# Fitting a helical minibinder to TnpV

A helical surface that mixes leucines with amides and charged side chains poses a double problem: a partner must cover exposed hydrocarbon while leaving polar groups satisfied, either by water or by its own side chains. TnpV, a protein from Bacillaceae, presents such a surface to a 65-residue minibinder.

Target sequence: MVDYTMKEDGNLYPDIVNQNTSPLGTFGKQAMTYLQENNPLKFQEMKLQGNLMEKLQEIDNLAKEKVIMLMKELEEKNPISKTEDTLLKTKHKNQLKMQAEEIVMKEYVLPTIQ

Starting binder: SHYLREQIEEALRLTKLIIARLQEQGDYPLKRRTEDIAQAIEAARDKPAELYILFKQVDQIAAGL

Predicted complex (target, then binder):
Amino acid sequence: MVDYTMKEDGNLYPDIVNQNTSPLGTFGKQAMTYLQENNPLKFQEMKLQGNLMEKLQEIDNLAKEKVIMLMKELEEKNPISKTEDTLLKTKHKNQLKMQAEEIVMKEYVLPTIQ
Amino acid sequence: SHYLREQIEEALRLTKLIIARLQEQGDYPLKRRTEDIAQAIEAARDKPAELYILFKQVDQIAAGL
Repeated sequence: MVDYTMKEDGNLYPDIVNQNTSPLGTFGKQAMTYLQENNPLKFQEMKLQGNLMEKLQEIDNLAKEKVIMLMKELEEKNPISKTEDTLLKTKHKNQLKMQAEEIVMKEYVLPTIQ
Repeated sequence: SHYLREQIEEALRLTKLIIARLQEQGDYPLKRRTEDIAQAIEAARDKPAELYILFKQVDQIAAGL
């Protein structure tokens, strides 16, 4: 399966061995889809100005950082017992990560790309 | 509404970008059509249904660039 990367012109290009691009993560791809669906005029404006990918990459990187910081806060407020086994610890951490990602999407990513 | 006024200004900015690109490419018929659409948007500021149609036309032209 060939992955694709959007360049500054807003077009998708296949990720082939010789392409030197920074791919978008999940937050950046979701921000792009949201912008295109909910504000197509702004999507086209940013594409023509050549700053669309830069903005999406910035949001993607900052969103990942915000999840890391929020995870620290959530783990402090929802500690795992030291006696719980590894499977239960993993399930708890994954649940907190899903909460953190939902919060960052709703409170940072979507408001910022609007 | 406030949201509609923001969309109008966005559409007008987008038409300016499109016009500049089409001037560079020498596509004068499409440039003139885009200029006409910008004028129609200005004339339709209080006509939301007409604005919606015009916004789609601007988006379609931009997507083709």

All structures and changes in binding described here are computed, not measured at the bench. The binder meets the target with helix 1, helix 3 and its terminal loop. Each step makes one mutation in the running best, initially the starting design.

## Step 1: A63D

A63D, in helix 3, gives a better predicted binder. Alanine only grazes target Q44 and K47, whereas aspartate hydrogen-bonds to Q44 and forms a salt bridge with K47. These polar contacts plausibly outweigh the packing lost between binder E10 and target L41, and between binder L17 and target L48. The mutation enters the running best.

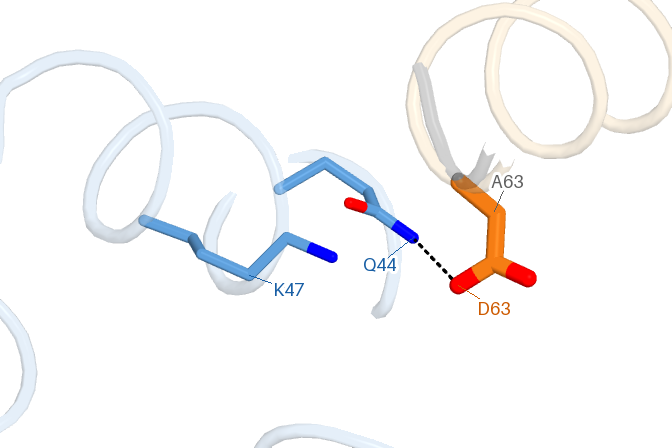
A63D beside target Q44 and K47, with the old side chain gray, the new one orange and target residues blue. In every panel, a dashed line is a polar contact in that particular model; the text follows the consensus of the predictions, so the two can differ.

## Step 2: L65E

With L65E, the design is a far poorer predicted binder. The terminal leucine rests against target L48, while the glutamate variant cannot be placed reliably on the target. A carboxylate is probably ill suited to covering a leucine. L65 stays.

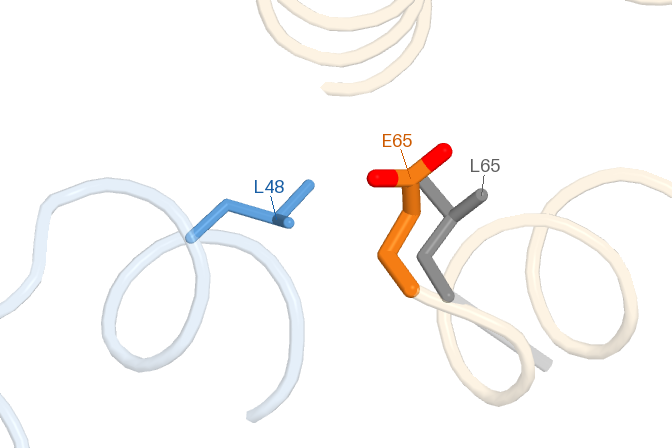
L65E with target L48.

## Step 3: H2Y

H2Y makes an equally good predicted binder, or nearly so. The histidine in helix 1 has no consistent target contact. Tyrosine lies against target N39 and hydrogen-bonds to it, and binder L17 regains target L48. The added contacts bring no clear benefit, so H2 is kept.

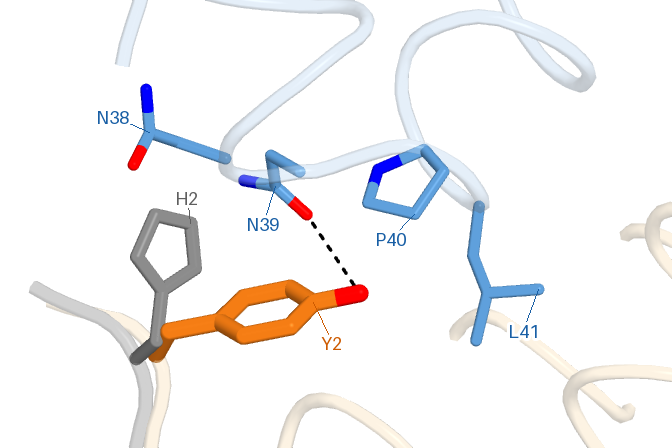
H2Y with target N38, N39, P40 and L41.

## Step 4: R13N

A poorer predicted binder results from R13N in helix 1. Arginine forms a salt bridge with target E45. The shorter, neutral asparagine still hydrogen-bonds to that glutamate, which suggests that charge or reach matters beyond the hydrogen bond itself. R13 is retained.

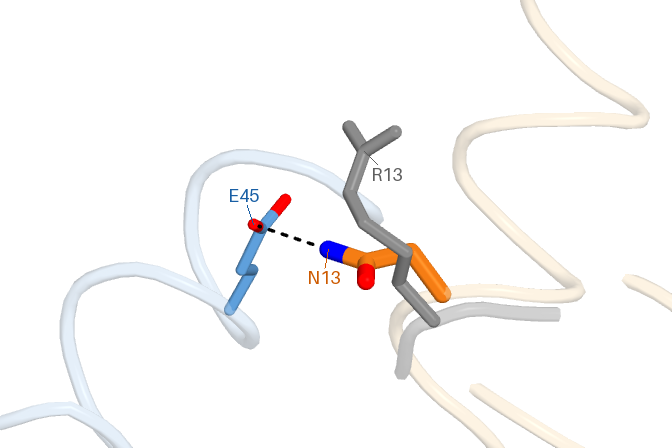
R13N with target E45.

## Step 5: A38G

The A38G variant is a poorer predicted binder. Neither residue at this helix 2 position makes steady contact with the target, and binder E10 and L17 even recover their packing on target L41 and L48. The contacts do not explain the result, though glycine's flexibility may destabilize the helix. Alanine stays.

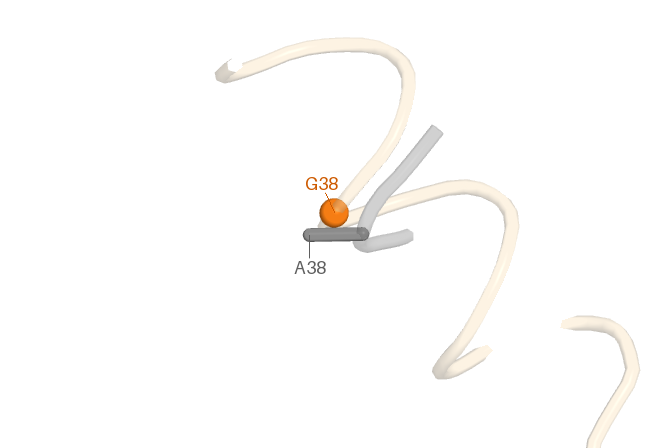
A38G, with no target residue close enough to draw.

## Step 6: E10D

E10D, in helix 1, yields a comparable predicted binder. Glutamate only brushes target N39, L41, K42 and E45, and aspartate sits near the like charge of E45. Shortening the side chain preserves its negative charge, and neither acid packs closely here. The running best keeps E10.

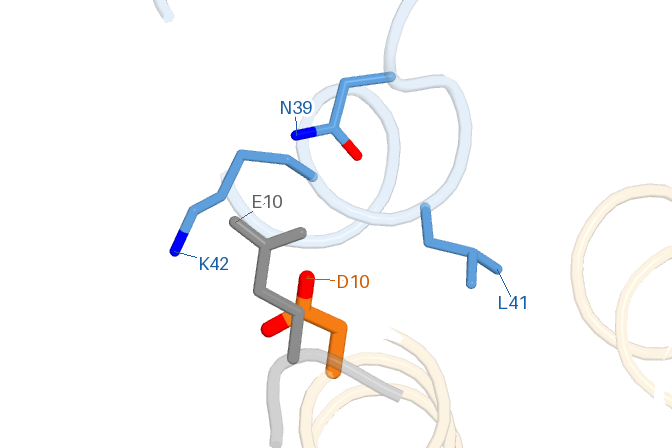
E10D with target N39, L41 and K42.

## Step 7: F55M

F55M produces a much poorer predicted binder. The helix 3 phenylalanine packs against target L41, but with methionine no dependable binding arrangement emerges. Since methionine is also nonpolar, the ring's breadth and rigidity may be what count. The mutation is dropped.

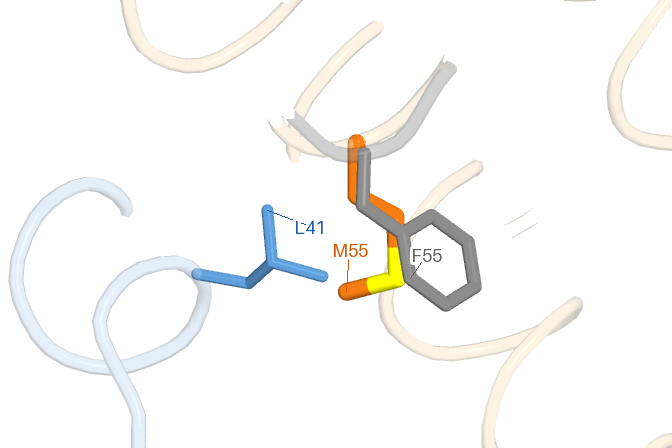
F55M laid onto the earlier design's pose, with target L41.

## Step 8: F55Y

F55Y, too, is a far poorer predicted binder. The complex becomes too uncertain to say whether tyrosine preserves phenylalanine's contact with target L41. Its hydroxyl may lack room or a polar partner. Together with the methionine result, this suggests a close requirement for shape and nonpolar character, and F55 remains.

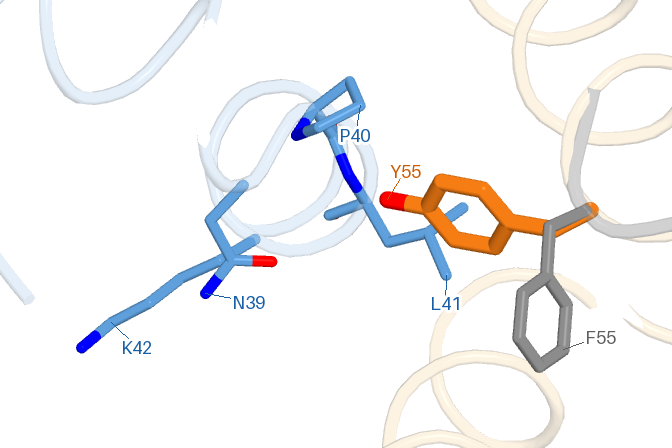
F55Y laid onto the earlier design's pose, with target N39, P40, L41 and K42.

## Step 9: D63S

After D63S, the design is about as good a predicted binder as before. Serine keeps the hydrogen bond to target Q44 but gives up the salt bridge with K47, while binder L17 again packs on target L48. The salt bridge thus seems dispensable, and the gain over alanine may owe more to the hydrogen bond. D63 is carried forward.

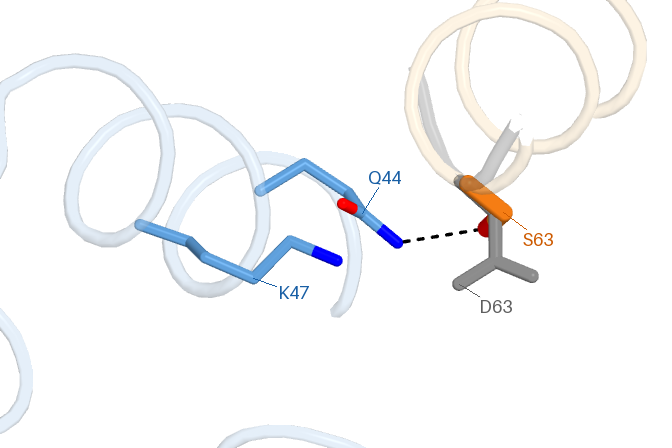
D63S with target Q44 and K47.

## Step 10: D59L

D59L makes the design a better predicted binder. The helix 3 aspartate hydrogen-bonds to target Q44, whereas leucine lies across P40, L41 and Q44. Binder A11 and L17 also gain packing on target L41 and L48, respectively, although binder D63 loses its hydrogen bond to Q44. Covering the proline and leucine appears to be worth more than the lost polar contacts. L59 joins D63 in the running best.

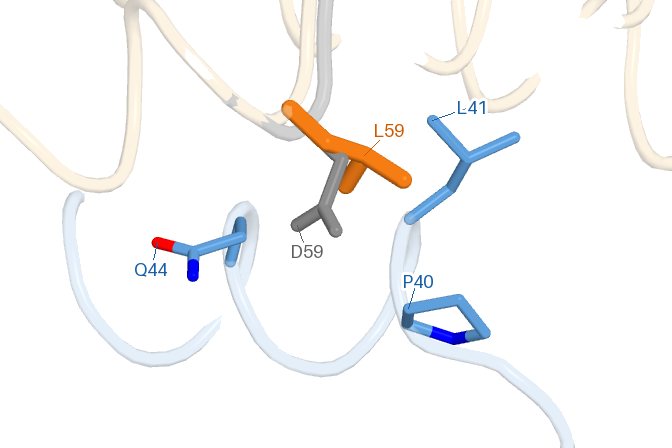
D59L with target P40, L41 and Q44.

## Step 11: I41L

The binder mutation I41L leaves it no better or poorer a predicted binder to any clear degree. Neither isomer at this helix 2 position touches the target consistently, so the conservative exchange has little to alter at the interface. Isoleucine is kept.

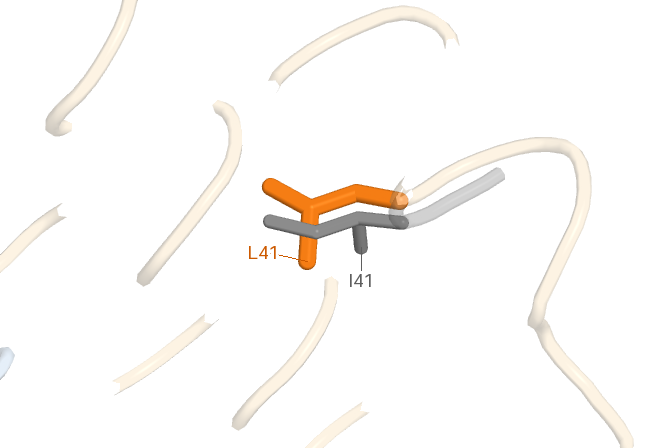
Binder mutation I41L, with no target residue near enough to show.

## Step 12: L65Y

Introducing L65Y gives a poorer predicted binder. Tyrosine packs on target L48 just as leucine does, so the contact alone does not account for the loss. With both glutamate and tyrosine faring worse, the position seems to prefer a compact, wholly nonpolar side chain. Leucine stays.

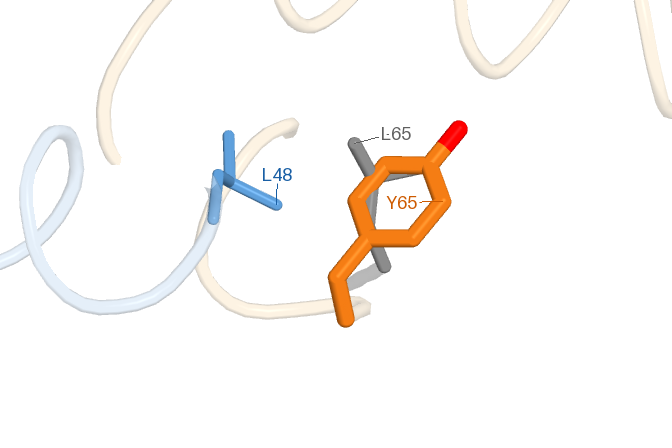
L65Y with target L48.

## Step 13: E10I

The design carrying E10I is a better predicted binder. Where glutamate makes only glancing contact, isoleucine packs against target L41, K42 and E45, and binder Q7 gains a hydrogen bond to target N39. Lysine and glutamate have hydrocarbon stems, which can combine with a leucine to form a nonpolar seat. Removing an acid near E45 may also help. The running best takes up I10.

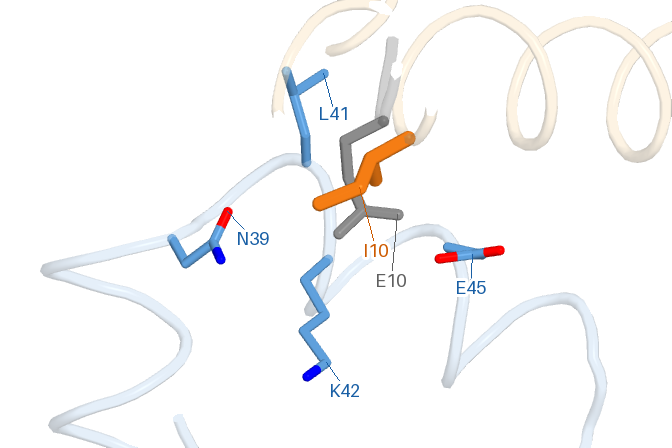
E10I with target N39, L41, K42 and E45.

## Step 14: I18A

I18A, in helix 1, gives a similar predicted binder. Both side chains merely skim target L48. In the variant, binder L14 packs on L48, binder R21 hydrogen-bonds to its backbone, and binder D63 recovers its bond to target Q44. Either isoleucine contributes little or these adjustments compensate for it. I18 remains.

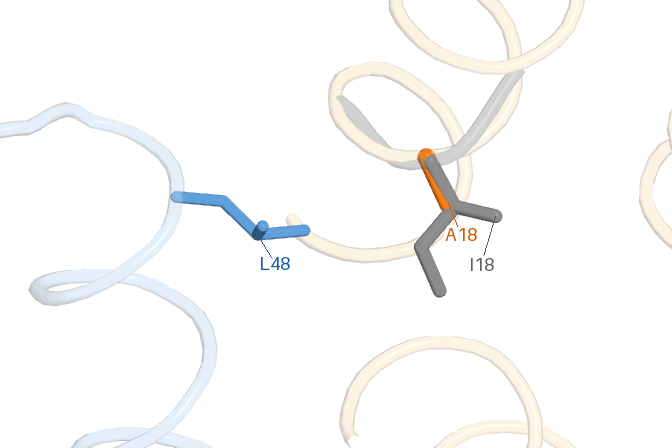
I18A with target L48.

## Step 15: I10K

Making I10K leads to a poorer predicted binder. Lysine still packs on target L41 and hydrogen-bonds to N39, but it loses isoleucine's packing on K42 and E45. Binder R21 gains a bond to the target L48 backbone, while binder Q7 lets go of N39 and binder F55 of L41. Isoleucine outperforms both glutamate and lysine, so nonpolar fit probably matters more here than charge. I10 is retained.

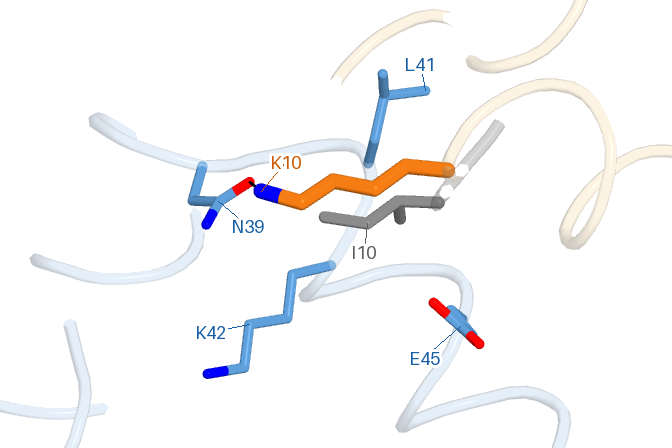
I10K with target N39, L41, K42 and E45.

## Step 16: A11I

A far poorer predicted binder comes from A11I in helix 1. Both residues pack on target L41, but with isoleucine the binder shifts on the target. Binder Q7 loses its contacts with target N39 and L41, and binder I10 comes off target K42. New hydrogen bonds, from the binder A62 backbone to target K47 and from binder D63 to target Q44, do not compensate. The larger, branched side chain probably crowds a space that fits a methyl group. A11 stays.

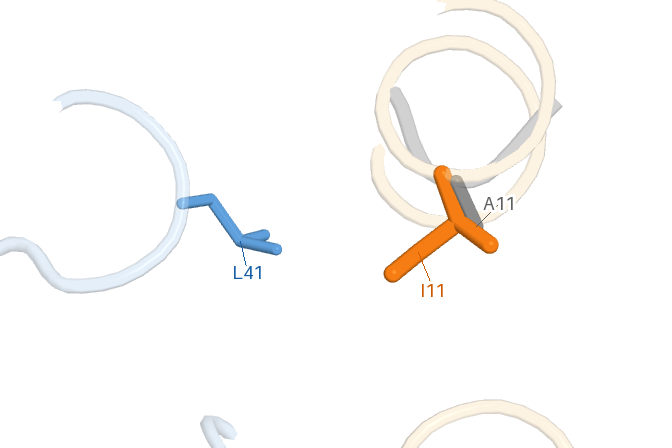
A11I with target L41, the old binder laid onto the new pose.

## The resulting design

The best design overall is that of step 13, combining A63D, D59L and E10I. It is a far better predicted binder than the start, and its interface is modelled with confidence.

Final binder: SHYLREQIEIALRLTKLIIARLQEQGDYPLKRRTEDIAQAIEAARDKPAELYILFKQVLQIADGL

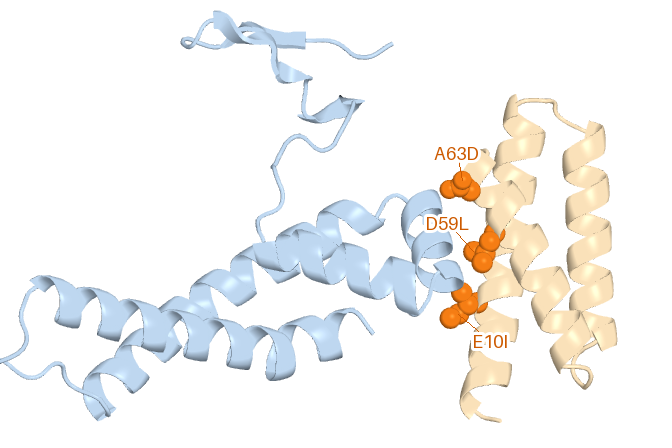
The final complex, with the target pale blue, the binder pale orange and side chains that differ from the start as orange spheres.

## What this target wants

The predictions favor a closely fitted, largely nonpolar enclosure for target L41, built from binder Q7, I10, A11, L14, F55 and L59. Positions 10 and 59 do best with branched aliphatic side chains, position 11 with a small one, and position 55 with phenylalanine. Further along, binder L17 and L65 cover target L48, and binder A62 rests on Q44.

Around this core, the favored polar contacts are a salt bridge from binder R13 to target E45 and, though untested directly, a hydrogen bond from binder Q7 to target N39. A small polar residue suits position 63, although D63 makes no firm target contact in the final model.

The predictions argue against charge at binder positions 10, 59 and 65, bulk at 11, methionine or tyrosine at 55, tyrosine at 65, asparagine at 13 and glycine at 38. Extra hydrogen bonds alone do not reliably make a better predicted binder, especially when they come at the expense of the fit around target L41.